# Side-chain variants of an antibody Fv against a Legionella response regulator

The starting design was an antibody Fv modelled against a mostly helical surface of a Legionella response regulator transcription factor, possibly a single domain of that protein.

Target sequence: MKKIKLYIVDDNEAICDALFLLLNSVYKDQLELKIFNHPAHFLQQYSPEWDGCLIVDMNIPSMSGLELVQEIKSNPCKLKIFMMSGSAKESIINTQLNYGIDEFIEKPFKTDLFLEKITNLI

Starting design: VH: EVQLVQSGAEVKKPGSSVKVSCKASGGSLSDAILSWVRQAPGQGLEWMGVIVVIFDFTNYAQKFQGRVTITADESTSTAYMELSSLRSEDTAVYYCARKGKYSLSVSALAYWGQGTLVTVSS VL: NFMLTQPHSVSESPGKTVTISCTRSSGNSDPLVVQWYQQRPGSAPTTVIYDNSFRASGVPDRFSGSIDSSSNSASLTISGLKTEDEADYYCQSHDISTQAIVFGGGTKLTVL

This is the structural model for those sequences.
Amino acid sequence: MKKIKLYIVDDNEAICDALFLLLNSVYKDQLELKIFNHPAHFLQQYSPEWDGCLIVDMNIPSMSGLELVQEIKSNPCKLKIFMMSGSAKESIINTQLNYGIDEFIEKPFKTDLFLEKITNLI
Amino acid sequence: EVQLVQSGAEVKKPGSSVKVSCKASGGSLSDAILSWVRQAPGQGLEWMGVIVVIFDFTNYAQKFQGRVTITADESTSTAYMELSSLRSEDTAVYYCARKGKYSLSVSALAYWGQGTLVTVSS
Amino acid sequence: NFMLTQPHSVSESPGKTVTISCTRSSGNSDPLVVQWYQQRPGSAPTTVIYDNSFRASGVPDRFSGSIDSSSNSASLTISGLKTEDEADYYCQSHDISTQAIVFGGGTKLTVL
């Protein structure tokens, strides 16, 4: 049975708690979920062999989501990158500046759209 | 400090519906994970369902699926629980309860409303 | 969902120590994480212990929580019992597969 591998990097605990409940309710026993409240903790564990989807917040004080993605994409990377952004303006700029990101969603977002975009990447 | 204040006691006929409110003070509901829990006279606590307000995502206990609706109105910082097709065994005190900020468990309830007695009698 | 089993009642004298058990039914391999709630007669529940062993704000240090993964159980221990500790106590955990909140049946603590 193939596992759905999702990784979340977001320093906002409320968002992480909400995503934990949502994603486990949707994917259930198929889900392998890892949540990191700091980009450094993610990077400490990350291996280029990891596959699945990385859901990352753009606005992280210590290291932005863009900086995190640039770090892991400096070598061949198997992860699909799903960026959460805080504004339409950030989404447009991010699309123009970065070719390593597979999907974006602007906060606040509809849950159905969020899940649809994840499904299309996995 | 977050306080949850619920609407007053209600007396209902079998077959009708009840809608209990839970107003947050001292904070916003926008990032809340809020459950409804009931307690029949002389009985234990029974979880009814949860709302993840960020996503307007609800998950209901199987026993109440189809009869319970949990909603939130962020503009008034108020959550609601509506239970339809009432029966005498639905007589209980109904509590709202919210996940605390510092707990790691998504299900840890830190703040409890005062309770709302709903009496269903013929 | 799994079940959480608690003794129906326990009693002990003032100044003594009591332990209330909470055992999760077999067949669930999720890490065990348990909360404890106190409910005095006529009152709403209040949180005593969260995340197995952390005391909620304002809870005296004579209240402690622990888990035993090998026996799939949690314990609430109250030392130096006082008459105001007389209440119903509920354990609670989370079923990840269904995202349900599960309560134990409750334990009535009597302080004699």
């Amino acid at each position: 049975m193939k596992k759905i591998k999702l990784y979340i990097v977001d320093d906002n605990e409320a968002i992480c708690d909400a995503l934990f409940l949502l994603l486990n309710s949707v994917y259930k026993d198929q889900l392998e979920l890892k949540i990191f409240n700091h980009p450094a903790h993610f990077l400490q564990q990350y291996s280029p062999e990891w596959d699945g989807c990385l859901i990352v917040d753009m606005n992280i004080p210590s290291m932005s989501g863009l900086e995190l993605v640039q770090e892991i994409k400096s070598n061949p990377c198997k992860l699909k990158i799903f960026m959460m952004s805080g504004s339409a303006k950030e989404s447009i700029i991010n699309t123009q500046l970065n070719y390593g990101i597979d999907e974006f969603i602007e906060k606040p977002f509809k849950t159905d759209l969020f899940l649809e975009k994840i499904t299309n990447l996995i | 400090e977050v306080q949850l204040v619920q609407s007053g006691a209600e007396v209902k006929k079998p077959g009708s519906s009840v809608k209990v409110s839970c107003k947050a003070s001292g904070g916003s509901l926008s990032d809340a994970i809020l459950s409804w829990v009931r307690q029949a006279p002389g009985q234990g606590l029974e979880w009814m369902g949860v709302i993840v307000v960020i996503f307007d995502f609800t998950n209901y206990a199987q026993k109440f699926q189809g009869r319970v609706t949990i909603t939130a109105d962020e503009s008034t910082s108020t959550a609601y629980m509506e239970l339809s097709s009432l029966r005498s065994e639905d007589t209980a005190v109904y509590y709202c309860a919210r996940k605390g900020k510092y707990s790691l468990s998504v299900s840890a309830l830190a703040y409890w409303g005062q309770g709302t007695l709903v009496t269903v009698s013929s | 969902n799994f079940m959480l089993t608690q003794p129906h009642s326990v009693s002990e004298s003032p100044g003594k120590t009591v332990t209330i058990s909470c055992t999760r039914s077999s067949g669930n391999s999720d890490p065990l994480v348990v909360q404890w709630y106190q409910q005095r007669p006529g009152s709403a529940p209040t949180t005593v212990i969260y995340d197995n062993s952390f005391r909620a704000s304002g809870v005296p240090d004579r209240f402690s929580g622990s888990i035993d993964s090998s026996s799939n159980s949690a314990s609430l221990t109250i030392s130096g019992l006082k008459t105001e500790d007389e209440a119903d106590y509920y354990c609670q955990s989370h079923d990840i597969s269904t995202q349900a909140i599960v309560f134990g049946g409750g334990t009535k603590l009597t302080v004699l």

Numbering is sequential along each chain. Binder residues carry the prefix VH or VL, and unprefixed residues belong to the target.

CDR-H2 laid hydrophobic side chains along the target helix from Ala14 to Ser25, also reaching Phe109 and Thr111. CDR-H1 and CDR-H3 converged on Asp17 and Leu21, while CDR-L3 covered Phe20, Leu21, Asn24 and Ser25. All structures and binding effects described here were computed, and none was tested experimentally. Each candidate was built from and compared with the baseline, the best design up to that point.

## 1. VH p.Tyr102Gly

VH Tyr102, a CDR-H3 residue without stable target contact, was replaced by glycine. Predicted binding was improved, and the candidate became the baseline. VH Gly102 formed a backbone hydrogen bond to Glu13, VH Lys99 gained a salt bridge to the same glutamate, and VH Ile54 reached Ala18. A smaller, more flexible residue probably let the loop settle against this acidic site.

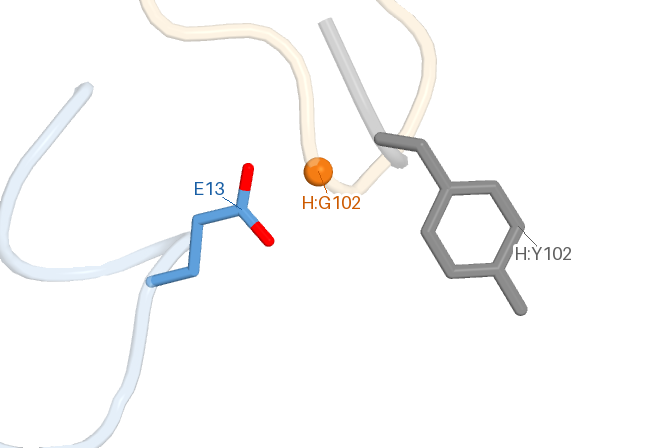
VH p.Tyr102Gly beside target Glu13, with the old side chain in gray, the new residue in orange and the target in blue. These views use one predicted model apiece and draw its polar contacts as dashes; a bond that most other predictions lack is treated as absent in the text.

## 2. VH p.Phe55Leu / VL p.His94Phe

VH Phe55 contacted Ala18, Leu19, Leu22, Phe109 and Thr111, with a backbone hydrogen bond to the last, whereas VL His94 only grazed Phe20 and Leu21. Changing them to leucine and phenylalanine, respectively, had a negative predicted effect. VH Leu55 retained only Ala18, Leu22 and Phe109, and VH Ile54 lost Ala14 and Ala18. New packing of VL Phe94 and VH Phe57 against Leu21 apparently did not compensate.

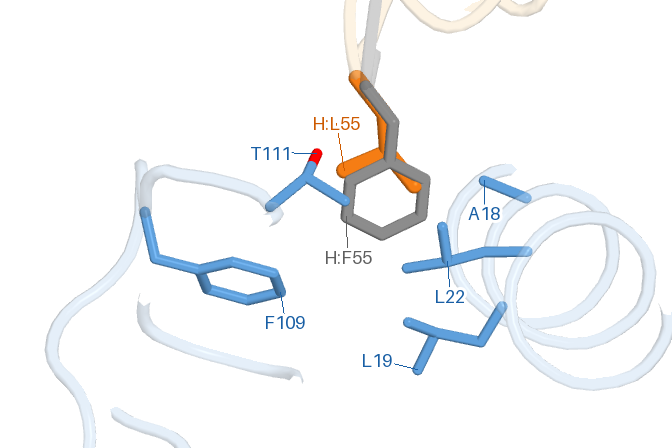
VH p.Phe55Leu with target Ala18, Leu19, Leu22, Phe109 and Thr111.

## 3. VH p.Phe55Leu

The same leucine edit was made alone, removing the ring that lay between Leu19 and Phe109. Predicted binding was greatly reduced. VH Leu55 kept the hydrogen bond but no longer packed against Leu19 or Thr111, and VH Ile54 again lost Ala14 and Ala18. In this background, leucine seemed to seat CDR-H2 less well. The milder loss in candidate 2 suggested some compensation by VL Phe94.

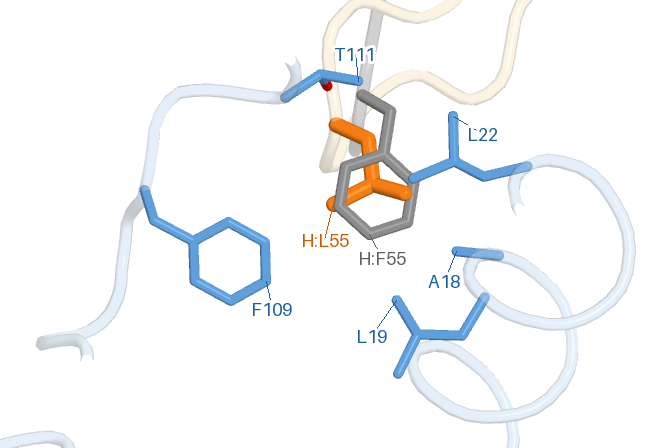
VH p.Phe55Leu among target Ala18, Leu19, Leu22, Phe109 and Thr111.

## 4. VH p.Phe55Pro

Proline next replaced VH Phe55, which spanned the Ala18 helix and Phe109. The candidate underperformed in silico. VH Pro55 touched only Phe109 and Thr111, VH Ile54 exchanged Ala14 and Ile15 for Pro108, and VH Val52 lost Leu21. Although VH Asp56 gained hydrogen bonds to Thr111, the constrained backbone probably drew the loop away from the helix.

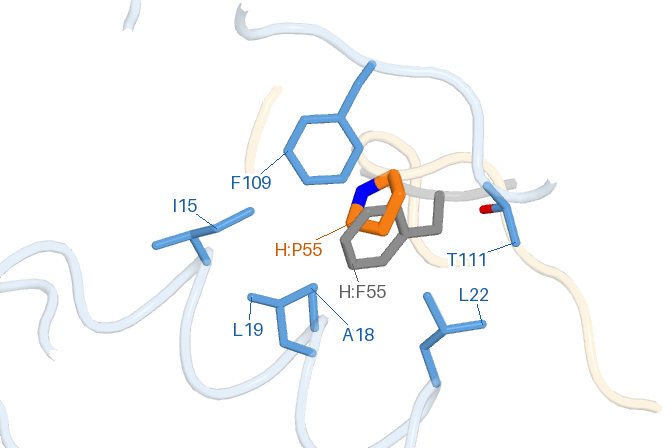
VH p.Phe55Pro with target Ile15, Ala18, Leu19, Leu22, Phe109 and Thr111.

## 5. VH p.Val106Phe

In CDR-H3, VH Val106 rested against Asp17, Phe20 and Leu21. Substituting phenylalanine was expected to reduce affinity sharply. No reliable binding pose emerged, so new contacts could not be assigned, but the ring may have been too large for the space that valine occupied.

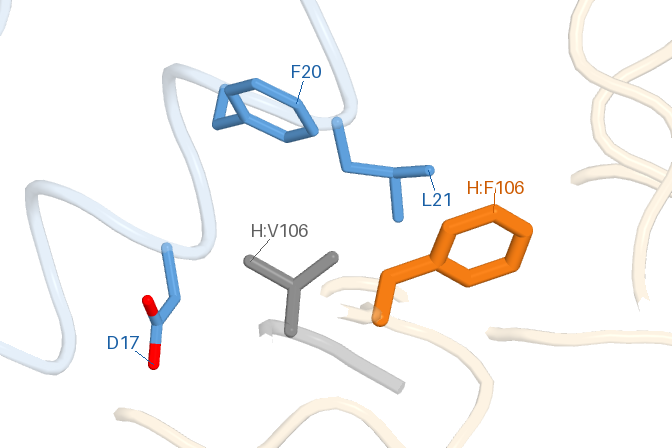
VH p.Val106Phe with target Asp17, Phe20 and Leu21.

## 6. VH p.Lys99Asn / VL p.Gln99Thr

Asparagine replaced VH Lys99, the salt-bridge partner of Glu13 and Asp17, and threonine replaced VL Gln99, which lay against Asn24 and Ser25. The predicted effect was strongly negative, and the Fv could not be placed with confidence. Loss of the positive charge was a plausible cause, although the two edits were not separated.

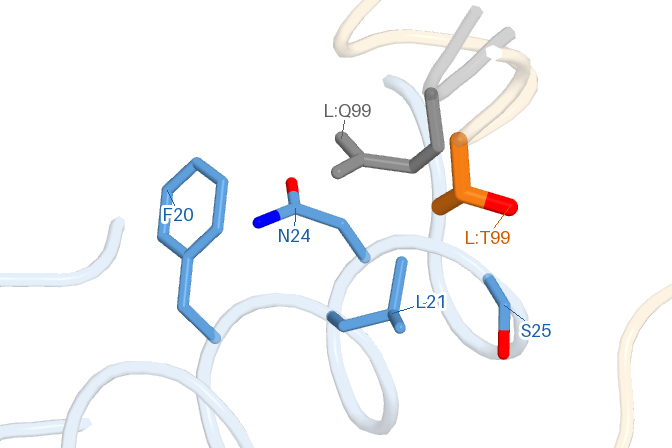
VL p.Gln99Thr with target Phe20, Leu21, Asn24 and Ser25.

## 7. VH p.Lys101Tyr

VH Lys101, which merely brushed Glu13 from CDR-H3, became tyrosine. Predicted binding was essentially unchanged, and the edit was not retained. The ring packed against Glu13, a gain perhaps offset by removing a positive charge near that acid.

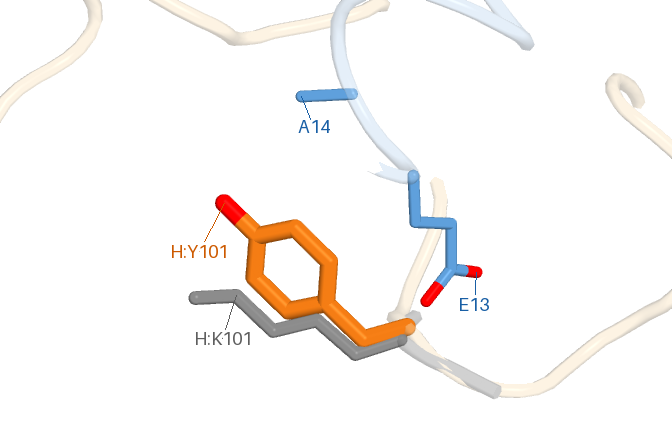
VH p.Lys101Tyr beside target Glu13 and Ala14.

## 8. VH p.Ile54Val / VH p.Lys101Arg

This candidate shortened VH Ile54, which contacted Ala14, Ile15 and Ala18, and exchanged VH Lys101, at the edge of Glu13, for arginine. Predicted binding was reduced. VH Val54 only skimmed Ile15 and Ala18, while VH Arg101 remained marginal to Glu13. Lost hydrophobic packing was the likelier explanation, though neither edit was examined alone.

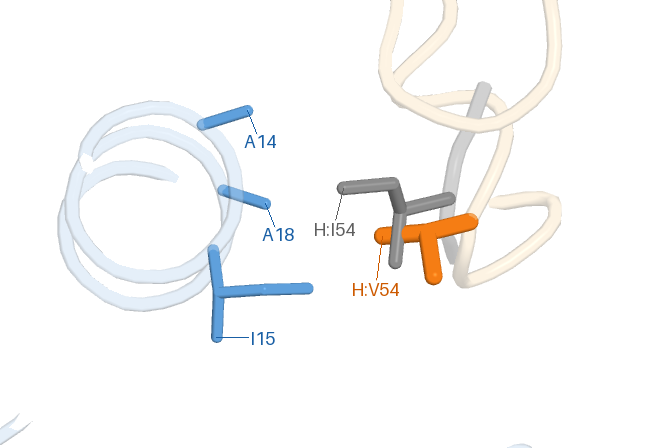
VH p.Ile54Val with target Ala14, Ile15 and Ala18.

## 9. VH p.Ile54Tyr / VH p.Phe55Tyr

Tyrosines replaced both VH Ile54 and VH Phe55, which together covered a largely nonpolar patch including Ile15, Ala18, Leu19 and Phe109. In silico, the candidate underperformed by a wide margin, and its pose was uncertain. Added bulk, buried hydroxyl groups or both could have been responsible.

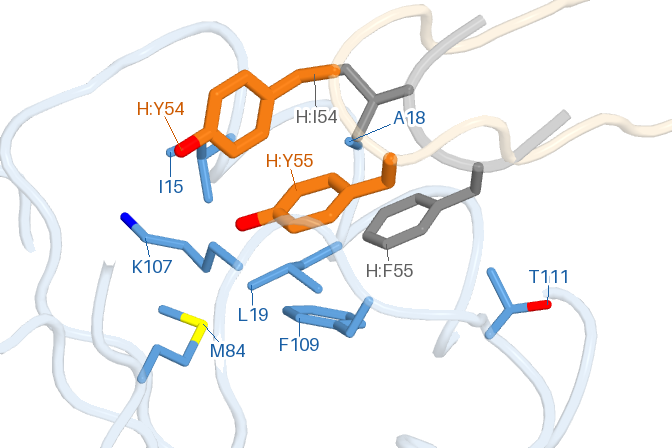
VH p.Ile54Tyr / VH p.Phe55Tyr with target Ile15, Ala18, Leu19, Met84, Lys107, Phe109 and Thr111.

## 10. VH p.Ile33Tyr

VH Ile33 in CDR-H1 sat against Asp17 and Leu21. Its replacement with tyrosine had a strongly negative predicted effect. The modelled complex was too uncertain to interpret, but a long, rigid side chain may not have fitted so close to the helix.

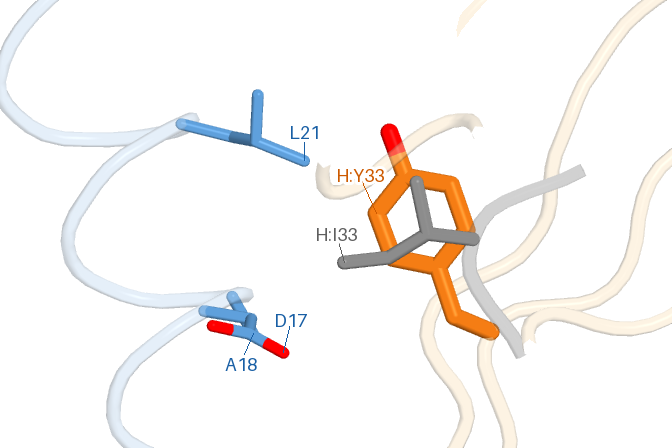
VH p.Ile33Tyr with target Asp17, Ala18 and Leu21.

## 11. VH p.Phe55Tyr

A single hydroxyl was added to VH Phe55, whose neighbours included Leu19, Leu22 and Phe109. This was expected to reduce affinity greatly, and no dependable pose was obtained. The cost of burying a polar group among nonpolar residues was a likely reason, and this edit alone could have accounted for candidate 9.

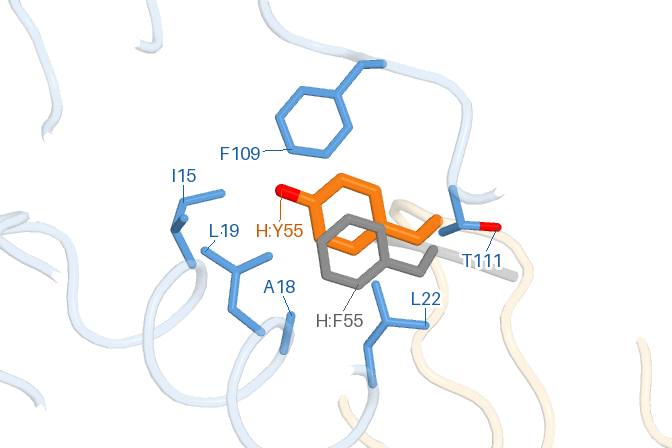
VH p.Phe55Tyr with target Ile15, Ala18, Leu19, Leu22, Phe109 and Thr111.

## 12. VH p.Val52Ala

VH Val52, which touched Ala18 and Leu21 from CDR-H2, was trimmed to alanine. The candidate outperformed the baseline in silico and replaced it. VH Ala52 kept Ala18, and VH Phe57 took up Leu21. However, VH Ile54 lost Ala18, and VH Phe55 lost Leu22 and its hydrogen bond. The contacts alone did not explain the gain, which may have reflected a less crowded loop.

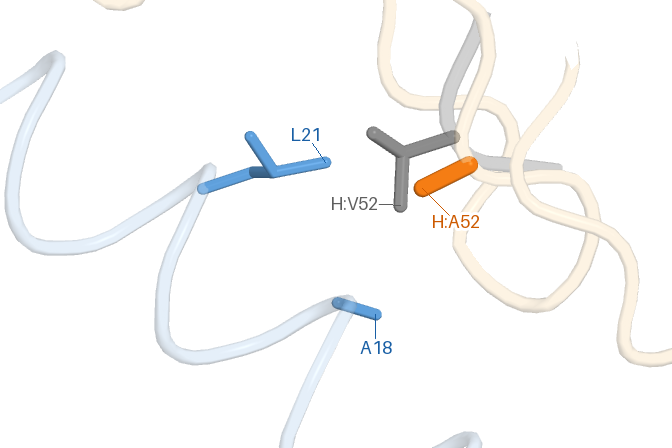
VH p.Val52Ala beside target Ala18 and Leu21.

## 13. VH p.Asp31Gly / VH p.Phe57Ile

Glycine replaced VH Asp31, a CDR-H1 contact of Ala14, and isoleucine replaced VH Phe57, which now covered Leu21, Leu22 and Ser25. The predicted effect was negative. VH Gly31 scarcely reached Ala14, and VH Ile57 contacted Ala18 and Leu22, leaving Leu21 and Ser25. Either loss could have contributed.

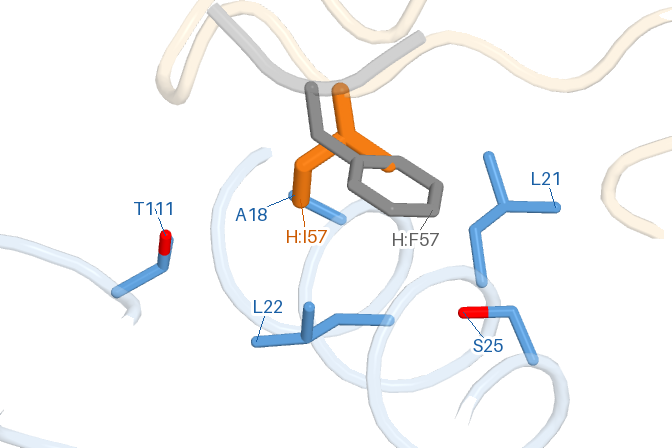
VH p.Phe57Ile with target Ala18, Leu21, Leu22, Ser25 and Thr111.

## 14. VH p.Asp31Leu

VH Asp31, adjoining Ala14, was changed to leucine. Predicted binding was reduced, even though VH Leu31 still touched Ala14 and VH Phe55 recovered Leu22 and its hydrogen bond to Thr111. These contacts offered no explanation for the decline.

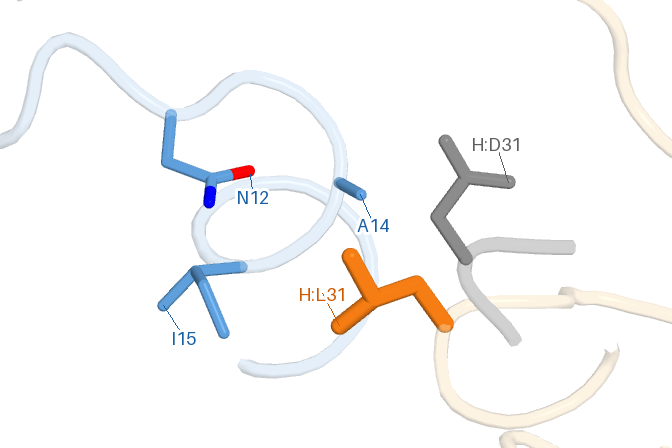
VH p.Asp31Leu with target Asn12, Ala14 and Ile15.

## 15. VH p.Val106Tyr

Tyrosine was placed where VH Val106 met Asp17, Phe20 and Leu21. The edit was expected to reduce affinity. VH Tyr106 retained only Phe20, while VH Val50 gained contact with Leu21. As with phenylalanine, an aromatic ring appeared to fit less well than compact valine.

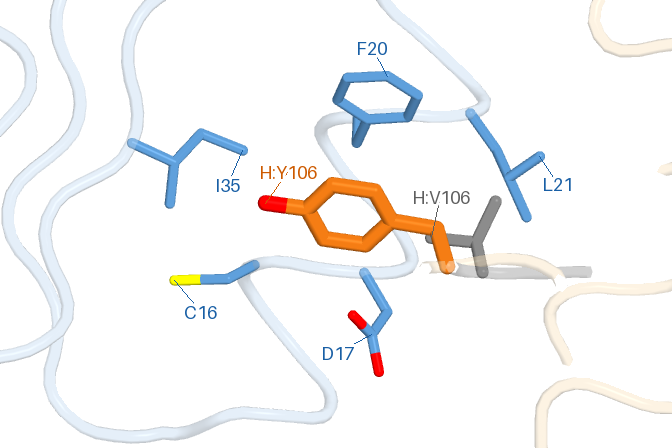
VH p.Val106Tyr with target Cys16, Asp17, Phe20, Leu21 and Ile35.

## 16. VH p.Asn59Ser

VH Asn59 in CDR-H2, in glancing contact with Ser25, was shortened to serine. The predicted effect was about neutral, and the baseline was kept. VH Ser59 touched Ser25 just as lightly, consistent with a peripheral position that contributed little.

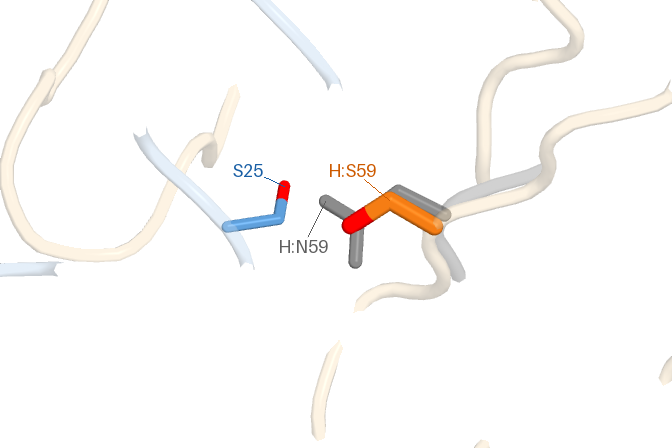
VH p.Asn59Ser beside target Ser25.

## 17. VH p.Phe55Leu / VL p.Ile101Phe

Leucine replaced VH Phe55, then contacting Ala18, Leu19, Phe109 and Thr111, and phenylalanine replaced VL Ile101, a CDR-L3 residue with no persistent target contact. Predicted binding was improved, and both edits were kept. VH Leu55 preserved the ring's contacts, VL Phe101 lightly touched Leu21, and VL His94 now packed against Phe20. The contrast with candidates 2 and 3 suggested that leucine's fit depended on VH Ala52, VL Phe101 or both, so neither new edit could be credited alone.

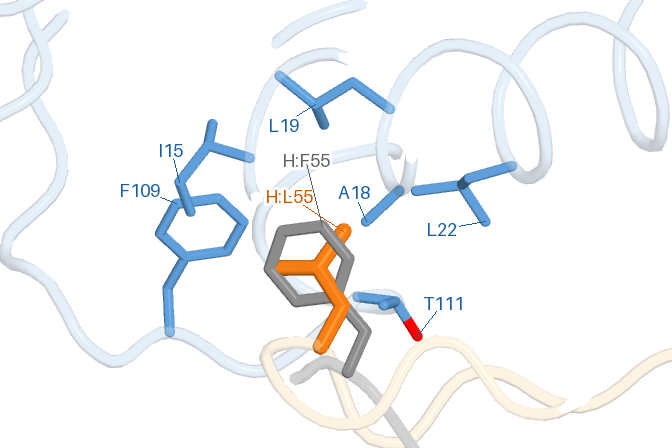
VH p.Phe55Leu with target Ile15, Ala18, Leu19, Leu22, Phe109 and Thr111.

## The final design and the target's preferences

Candidate 17 was the best design overall, combining VH p.Val52Ala / VH p.Phe55Leu / VH p.Tyr102Gly / VL p.Ile101Phe. Its predicted binding was greatly improved over the start, and its interface was modelled with confidence.

Final design: VH: EVQLVQSGAEVKKPGSSVKVSCKASGGSLSDAILSWVRQAPGQGLEWMGVIAVILDFTNYAQKFQGRVTITADESTSTAYMELSSLRSEDTAVYYCARKGKGSLSVSALAYWGQGTLVTVSS VL: NFMLTQPHSVSESPGKTVTISCTRSSGNSDPLVVQWYQQRPGSAPTTVIYDNSFRASGVPDRFSGSIDSSSNSASLTISGLKTEDEADYYCQSHDISTQAFVFGGGTKLTVL

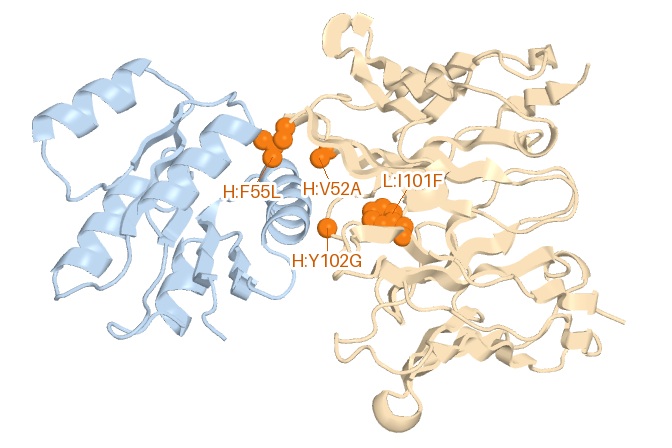
The final complex, with the target in pale blue, the Fv in pale orange and side chains differing from the start as orange spheres.

The predictions favored closely fitted hydrophobic packing beside a polar anchor. At the acidic Glu13 and Asp17, that meant a positive side chain, VH Lys99, supported by the flexible backbone of VH Gly102. Along the helix, they favored aliphatic residues at VH Ile33, VH Ile54 and VH Val106, a small VH Ala52, and the ring of VH Phe57 over Leu21 and Leu22. VL His94, VL Ile96 and VL Gln99 completed the interface across Phe20, Asn24 and Ser25. Facing Leu19 and Phe109, VH position 55 called for a sizeable nonpolar side chain, with leucine favored only alongside VH Ala52 and VL Phe101.

The predictions argued against aromatic bulk at VH positions 33 and 106, tyrosine or proline at VH position 55, and leucine in place of VH Asp31. On the weaker evidence of paired edits, they also disfavored shortening VH Ile54 or removing the charge of VH Lys99.